Interviewer: The target is an ImmA/IrrE family metallo-endopeptidase from Eubacteriaceae, possibly just one domain: MFFRMLQRANFLLTEYQIFDFPIQLDTIDQIIKDLNIKIIIKNNLKSSMYLDGELTIGDYVSQQYRENLIHEVCHITQHAANAFNNDNTTIAKNEAQANAFAAYFLMPVFIFESDLSQGCNDFELSENFGVNIEFVRYRKTLTESLIHIGYFDEIYNTKVMK

The starting design is a 93-residue minibinder: SKEEPEKAFELYKEVLRAIYDYYEKKGDDDDDDDDDSVEGFITAVVYDLLYVFLYKLKKGLSFEEVEKMKDKILELIEKLEEAFEEEEEEEEQ

A model of the two together, with the target as the first chain:
Amino acid sequence: MFFRMLQRANFLLTEYQIFDFPIQLDTIDQIIKDLNIKIIIKNNLKSSMYLDGELTIGDYVSQQYRENLIHEVCHITQHAANAFNNDNTTIAKNEAQANAFAAYFLMPVFIFESDLSQGCNDFELSENFGVNIEFVRYRKTLTESLIHIGYFDEIYNTKVMK
Amino acid sequence: SKEEPEKAFELYKEVLRAIYDYYEKKGDDDDDDDDDSVEGFITAVVYDLLYVFLYKLKKGLSFEEVEKMKDKILELIEKLEEAFEEEEEEEEQ
């Protein structure tokens, strides 16, 4: 269920006091600035590249920009120790972690599940959080996994959470 | 007693930072074990509770609700400390 990615996303959300959604691009830019990352935008770029403090990223619409930037933040902050390990299993693990981190950061646990329980469809969730519908569908798979392991049972026994 | 929401916010942020720093020093590359460990589960729940607590403070949560959430968070931190102690004993054996 990517518990470490979940906790890291919540830590970052708390540190920047992010409580309104969709998360503003200015807030994401501040996080990037605080990490000493210089953003270089190139049109029609197929893949992102990070080298020596510079992140080269495509010129995306706002939804894709959120997803891609936060995905790369995970790689830069959490996968630097693995930068010299190129085996396919490690690369796939790192990408799965980056996707989960971005999903939990942009669509935080409880806030996303609250909208879901109110009957929001995929399009409404996409607009609420400023992400693509495909990413919403991915995030819903994380909700299903959390429900399966009883994650919410511990928390819902607390009245203050409701 | 009536405490200001901003002061409660800073206190809980400090607790989160301390737990995060401790966990990062313990092991950076053991993320695939989070799904199977009691420590990983409880840590995620604590971080969620703290974030949602701060979110509700921003939205006007009463101080009575703050005290109830604080008590629950402290209970979960105790469970986290027990999980860390169990993990250390297993590693030494």

Where do they meet?

Designer: The binder's second helix lies across a mostly helical patch, including target Phe3, Phe11, Phe19, Phe110 and Tyr151. Every structure and binding verdict here is computed, not measured. Mutations are always in the binder, and each variant is compared with the best design so far, the reference.

Interviewer: Val45 packs against target Tyr151, while Tyr22 has no steady contact. I only have budget for improvements. Does p.Tyr22Ala with p.Val45Ala qualify?

Designer: It qualifies; predicted binding rises sharply, making this the reference. Ala45 touches target Tyr151 and Ile155, and binder Asp48 gains a hydrogen bond to target Tyr156. A smaller side chain may let the helix settle closer, though either mutation could be responsible.

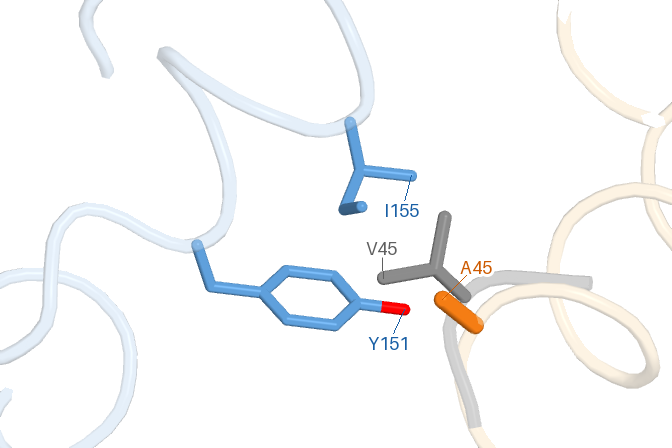
The p.Val45Ala mutation beside target Tyr151 and Ile155, with the old side chain gray, the new orange and the target blue. Only one of the repeated predictions is pictured each time, with dashes for its possible hydrogen bonds; the text counts only contacts that most of the models share.

Interviewer: Asp34 rests on target Arg4, and Leu76 on target Ile155. Does p.Asp34Ser with p.Leu76Gly enhance binding?

Designer: No, it greatly reduces predicted binding. Ser34 only grazes the arginine, and Gly76 loses contact. Glycine removes a hydrophobic side chain and may also loosen the third helix.

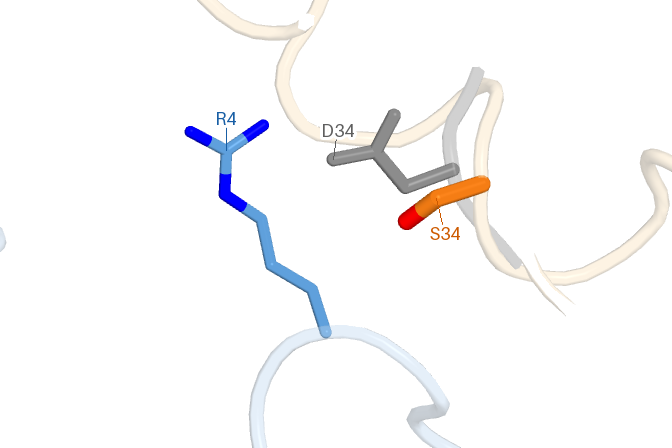
The p.Asp34Ser mutation near target Arg4.

Interviewer: Tyr47 lies against target Gln7 and Phe11, and Leu54 against target Phe19. Does p.Tyr47His with p.Leu54Ile help or hurt?

Designer: It hurts, in the prediction. Both replacements keep those partners, so the contacts explain little. Histidine, smaller and more polar, may cover the phenylalanine less well.

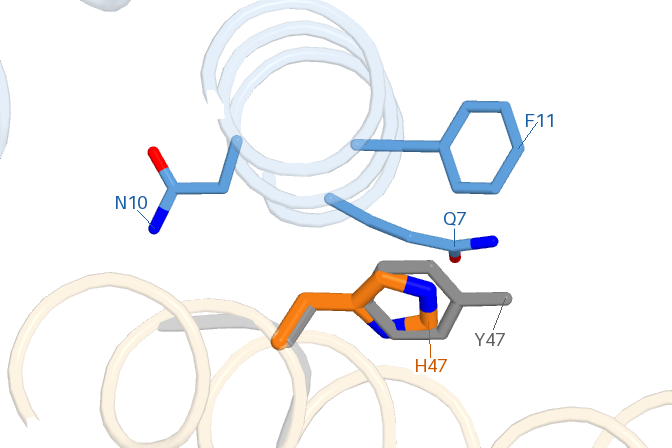
The p.Tyr47His mutation with target Gln7, Asn10 and Phe11.

Interviewer: Tyr23 brushes target Arg4. Lys72 touches target Ile155 and hydrogen-bonds to the backbone of target Glu154. Should I prioritize p.Tyr23Arg with p.Lys72Met?

Designer: No, predicted binding falls. Arg23 brings positive charge near the target's arginine, while Met72 keeps the packing but loses the hydrogen bond. Either could be costly.

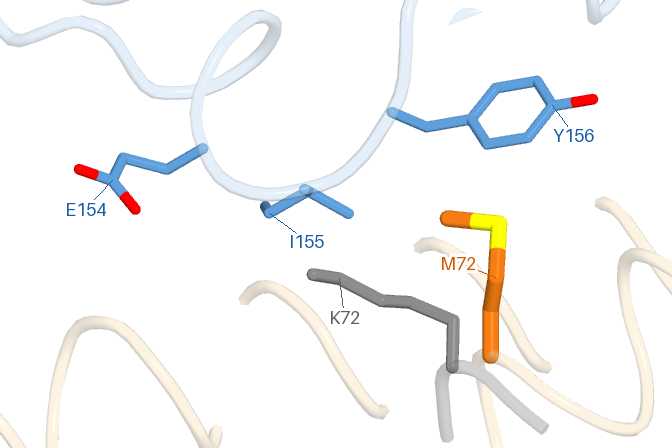
The p.Lys72Met mutation with target Glu154, Ile155 and Tyr156.

Interviewer: Tyr23 and Asp30 both just skim target Arg4. Does p.Tyr23Leu with p.Asp30Ser earn a place in my budget?

Designer: It doesn't; predicted binding is about flat, so the reference stays. Leu23 has no steady contact, and Ser30 skims target Arg4 and Arg8. These marginal contacts probably contribute little.

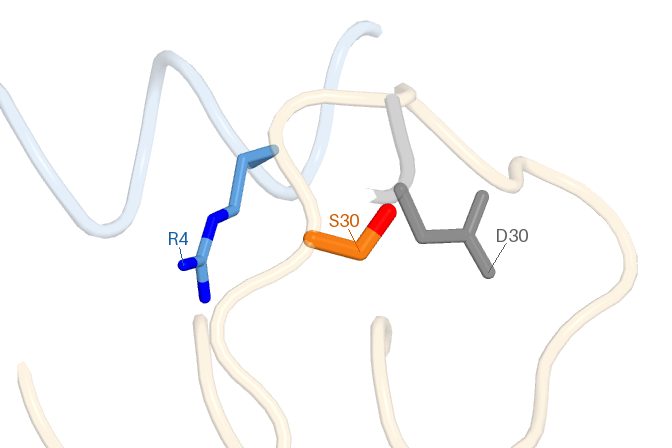
The p.Asp30Ser mutation near target Arg4.

Interviewer: Ala45 contacts target Tyr151 and Ile155, and Leu49 contacts target Ile155 and Tyr156. Does p.Ala45Thr with p.Leu49Met enhance binding?

Designer: No, modelled binding drops steeply. Thr45 trades Ile155 for Tyr156 on the target, and Met49 loses contact. Branched threonine may crowd this spot, while flexible methionine may fail to hold leucine's place.

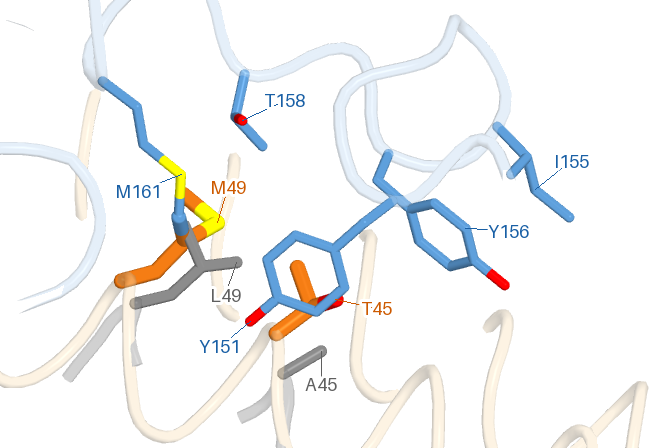
The p.Ala45Thr and p.Leu49Met mutations near target Tyr151, Ile155 and Tyr156.

Interviewer: Ala44 sits on target Phe3, next to Ala45 on target Tyr151 and Ile155. Does p.Ala44Thr with p.Ala45Ser help or hurt?

Designer: It's predicted to hurt badly. Thr44 adds contacts, including a hydrogen bond to target Gln7, but Ser45 loses target Tyr151. Hydroxyls may suit this hydrophobic patch poorly, and both residues favor helices less than alanine does.

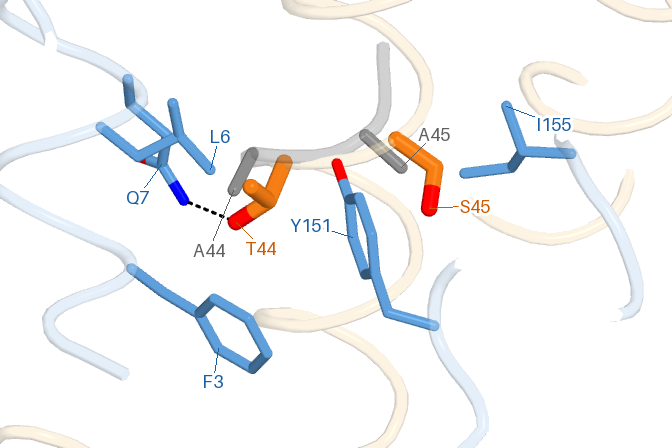
The p.Ala44Thr and p.Ala45Ser mutations with target Phe3, Gln7, Tyr151 and Ile155.

Interviewer: Val52 meets target Phe110. Lys59 forms a salt bridge with target Asp20 and hydrogen-bonds to the backbone of target Phe19. Should I prioritize p.Val52Tyr with p.Lys59Trp?

Designer: No, expected binding declines. Tyr52 also reaches target Ile111, and Trp59 keeps the backbone bond but merely leans on the aspartate. The added bulk apparently doesn't repay the lost charge pair.

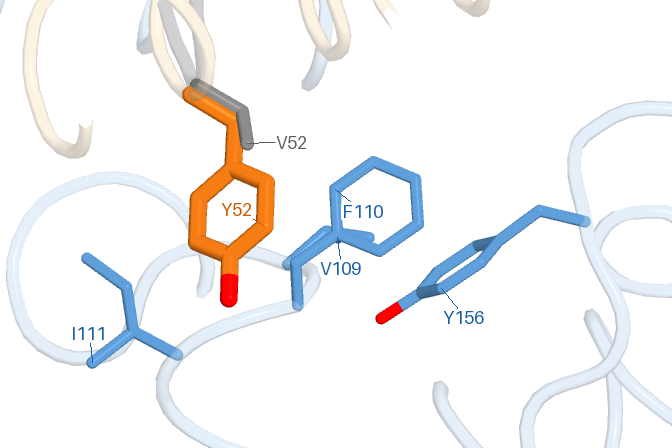
The p.Val52Tyr mutation with target Val109, Phe110, Ile111 and Tyr156.

Interviewer: Leu11 has no steady target contact, and Asp32 forms a salt bridge with target Lys93. Is p.Leu11Ile with p.Asp32Asn worth my budget?

Designer: It is; predicted binding goes up, and this becomes the reference. Neither new residue steadily touches the target. Binder Tyr55 gains target Phe110, but the contacts don't really explain the improvement.

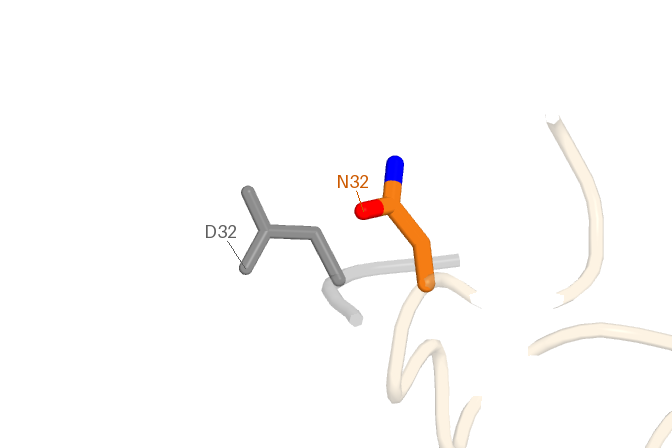
The p.Asp32Asn mutation, with the old binder laid onto the new pose and no target residue close enough to draw.

Interviewer: Tyr51 packs against target Asn10, Leu13 and Phe19, and hydrogen-bonds to the backbone of target Ile18. Lys58 lies on target Phe19. Does p.Tyr51Phe with p.Lys58Phe enhance binding?

Designer: No, it reduces computed binding. Phe58 keeps its partner and Phe51 touches more of the target, but the hydrogen bond disappears with the hydroxyl. That backbone may need a donor.

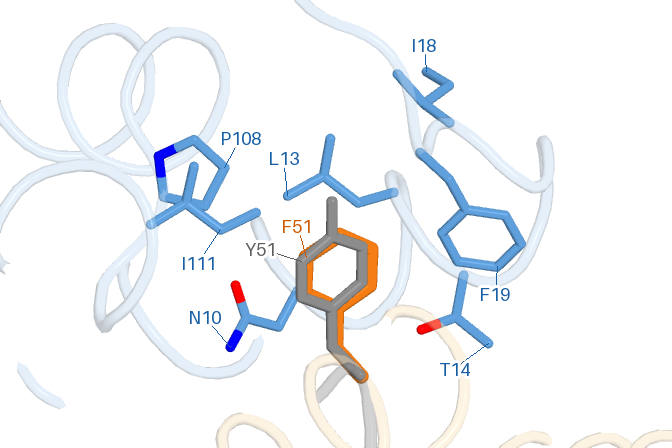
The p.Tyr51Phe mutation with target Asn10, Leu13, Ile18 and Phe19.

Interviewer: Thr43 touches target Gln7, and Asp48 hydrogen-bonds to target Tyr151 and Tyr156. Does p.Thr43Asn with p.Asp48Leu help or hurt?

Designer: It hurts the prediction considerably. Asn43 hydrogen-bonds to the glutamine, while Leu48 turns to target Asn10, Val109 and Phe110. Leucine cannot accept bonds from the tyrosine hydroxyls, which is the likelier problem.

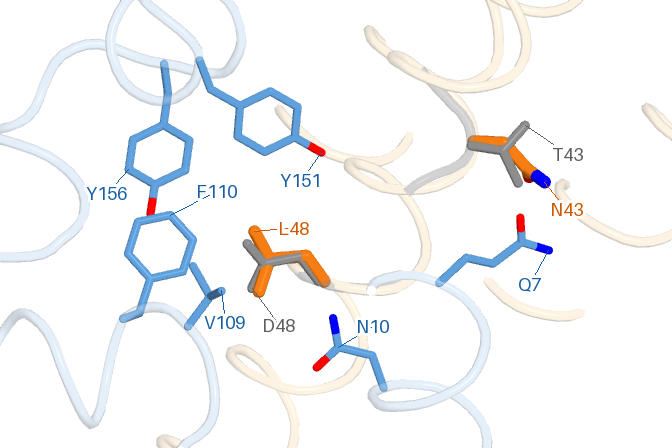
The p.Asp48Leu and p.Thr43Asn mutations with target Gln7, Asn10, Tyr151 and Tyr156.

Interviewer: Tyr51 still has its packing and its bond to the target's Ile18 backbone, and Leu74 has no steady contact. Should I prioritize p.Tyr51Trp with p.Leu74Tyr?

Designer: Yes, predicted binding rises, giving a new reference. Trp51 keeps the bond and earlier packing, adding target Thr14, Phe21, Phe110 and Ile111. Its larger ring plausibly fills the site while its NH acts as donor. Tyr74 stays off the interface, though it could contribute indirectly.

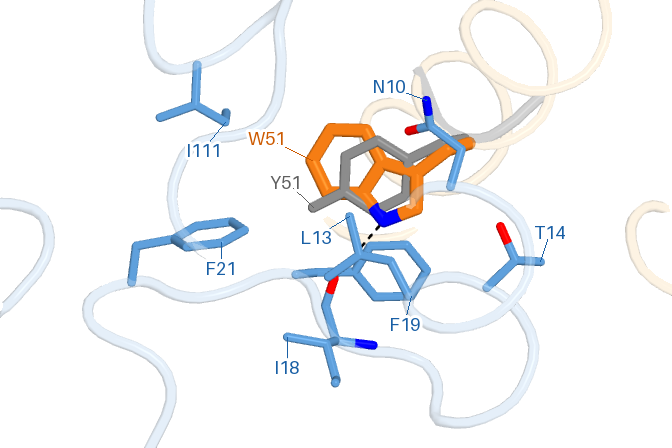
The p.Tyr51Trp mutation with target Leu13, Thr14, Ile18, Phe19, Phe21 and Ile111.

Interviewer: Ala18 has no steady contact, and Asp48 bonds to target Tyr151 and Tyr156. Does p.Ala18Glu with p.Asp48Leu qualify for my budget?

Designer: It doesn't; modelled binding goes far down. Glu18 makes no steady contact, and Leu48 again abandons the tyrosines, touching target Asn10 and Val109. The repetition suggests those hydrogen bonds matter.

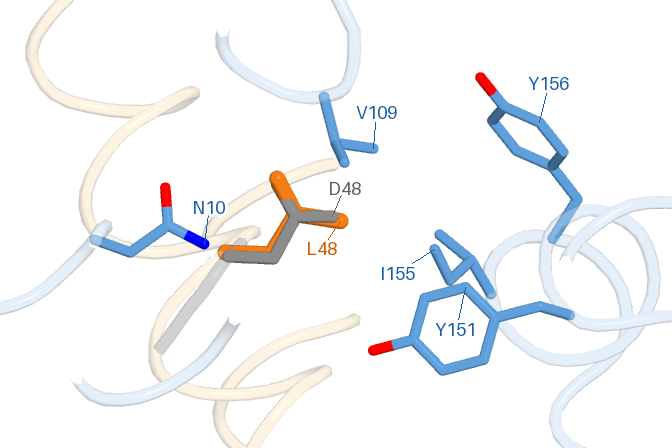
The p.Asp48Leu mutation with target Asn10, Val109, Tyr151 and Tyr156.

Interviewer: Neither Ala18 nor Val66 steadily touches the target. Does p.Ala18Glu with p.Val66Leu enhance binding?

Designer: No, it lowers predicted binding. Both stay off the interface, so any effect is presumably indirect, perhaps through the binder's own packing. Glu18 may therefore share the blame for the previous result.

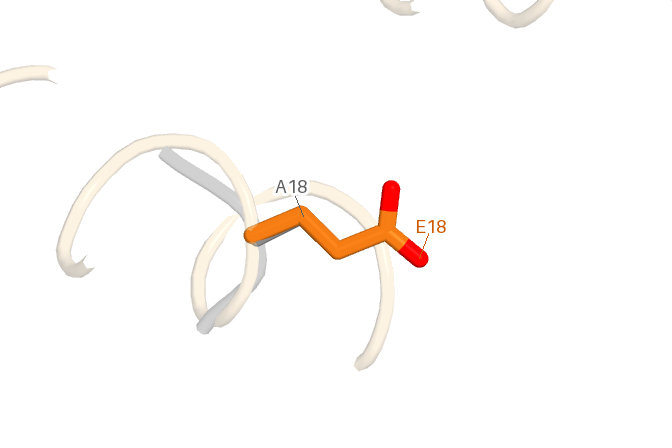
The p.Ala18Glu mutation, with no target residue close enough to draw.

Interviewer: Phe41 nestles among target Phe3, Ile149, Tyr151, Glu154 and Ile155, and Tyr47 covers target Gln7 and Phe11. Does p.Phe41Gln with p.Tyr47Met help or hurt?

Designer: It hurts heavily, by prediction. Gln41 retains only target Phe3, while Met47 keeps its partners and adds target Asn10. A polar chain probably can't replace the ring in that largely hydrophobic cluster, though methionine may cost something too.

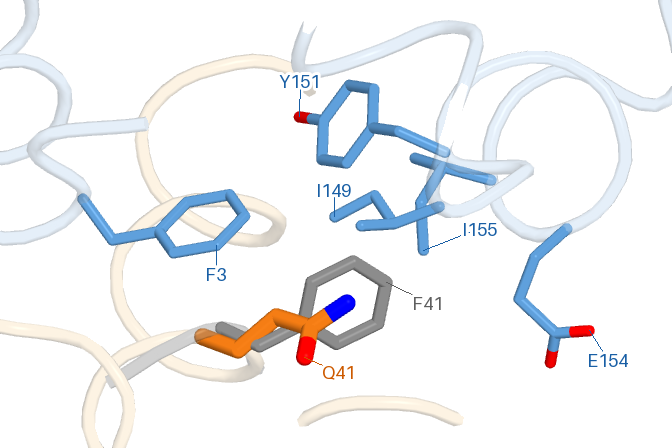
The p.Phe41Gln mutation with target Phe3, Ile149, Tyr151, Glu154 and Ile155.

Interviewer: Ile19 has no steady contact, and Gly40 grazes target Phe3. Should I prioritize p.Ile19Leu with p.Gly40Ser?

Designer: No, computed binding falls. Leu19 stays off the interface, and Ser40 only brushes target Phe3 and Arg4. Binder Trp51 and Tyr55 both lose target Phe110, perhaps through a small shift, but the cause is unclear.

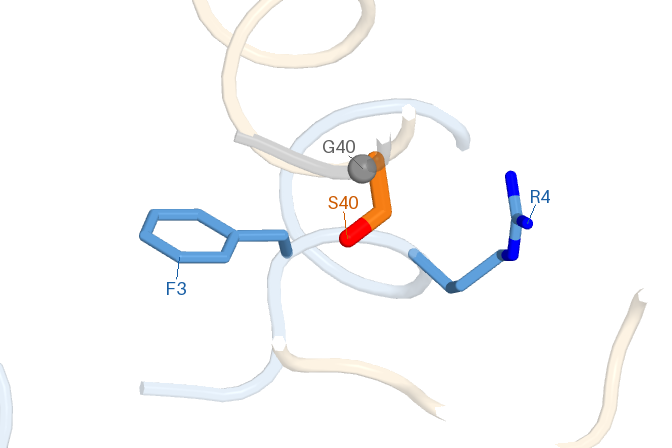
The p.Gly40Ser mutation near target Phe3 and Arg4.

Interviewer: Tyr47 rests on target Gln7 and Phe11, and Glu67 has no steady contact. Does p.Tyr47Met with p.Glu67Arg make my budget?

Designer: It doesn't; predicted binding drops sharply. Met47 keeps the same neighbors and Arg67 has no steady contact, yet the binder shifts on the target. Every replacement of Tyr47 has accompanied a decline, suggesting tyrosine fits best, although none is tested alone.

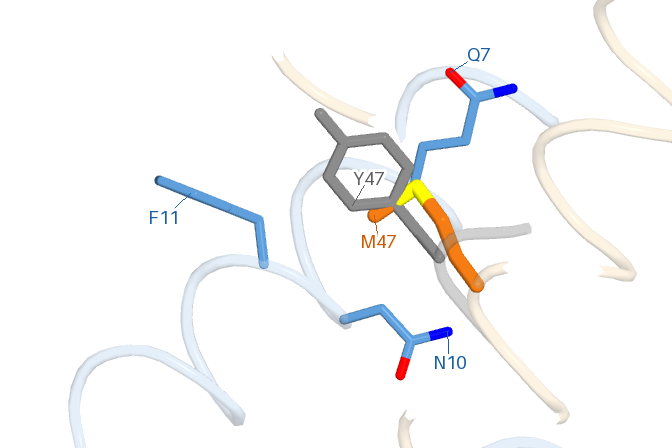
The p.Tyr47Met mutation with target Gln7, Asn10 and Phe11.

Interviewer: Tyr55 packs against target Phe19, Phe110 and Ile111, and Met69 against target Val160 and Met161. Does p.Tyr55Arg with p.Met69Leu enhance binding?

Designer: No, it greatly weakens predicted binding. Arg55 gains a hydrogen bond to the target's Phe19 backbone but loses Phe110, and Leu69 loses contact. Both changes plausibly sacrifice hydrophobic packing.

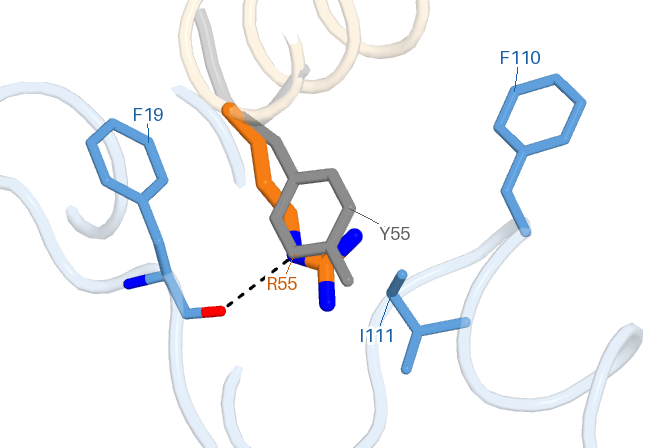
The p.Tyr55Arg mutation with target Phe19, Phe110 and Ile111.

Interviewer: Which design comes out best overall?

Designer: The one carrying p.Leu11Ile, p.Tyr22Ala, p.Asp32Asn, p.Val45Ala, p.Tyr51Trp and p.Leu74Tyr. It is predicted to bind far better than the start, with a confidently modelled interface: SKEEPEKAFEIYKEVLRAIYDAYEKKGDDDDNDDDDSVEGFITAAVYDLLWVFLYKLKKGLSFEEVEKMKDKIYELIEKLEEAFEEEEEEEEQ

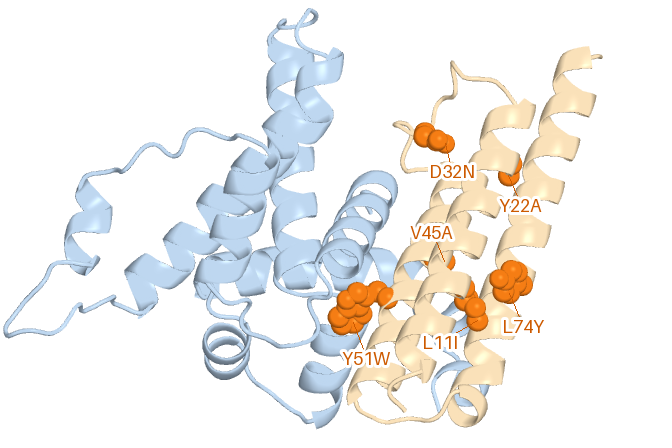
The final complex, with the target pale blue, the binder pale orange and side chains differing from the start as orange spheres.

Interviewer: So what does this target want from a binder?

Designer: Since the mutations come in pairs, individual preferences are inferences. The predictions favor a second helix with Phe41 in the cluster around target Tyr151, small Ala44 and Ala45 beside it, and Leu49 against target Ile155. They favor aromatic Tyr47 over target Phe11, Tyr55 by target Phe19 and Phe110, and a large ring with a hydrogen-bond donor at binder position 51, where tryptophan does best.

They also favor specific polar partners: Asp48 for target Tyr151 and Tyr156, Lys59 for target Asp20, and Lys72 for the target's Glu154 backbone. Met69 and Leu76 add hydrophobic support from the third helix.

Avoid hydroxyls or branching at binder positions 44 and 45, positive charge near target Arg4, and trading the aromatic rings for flexible chains. Above all, don't give up an established hydrogen bond inside the interface just to touch more residues.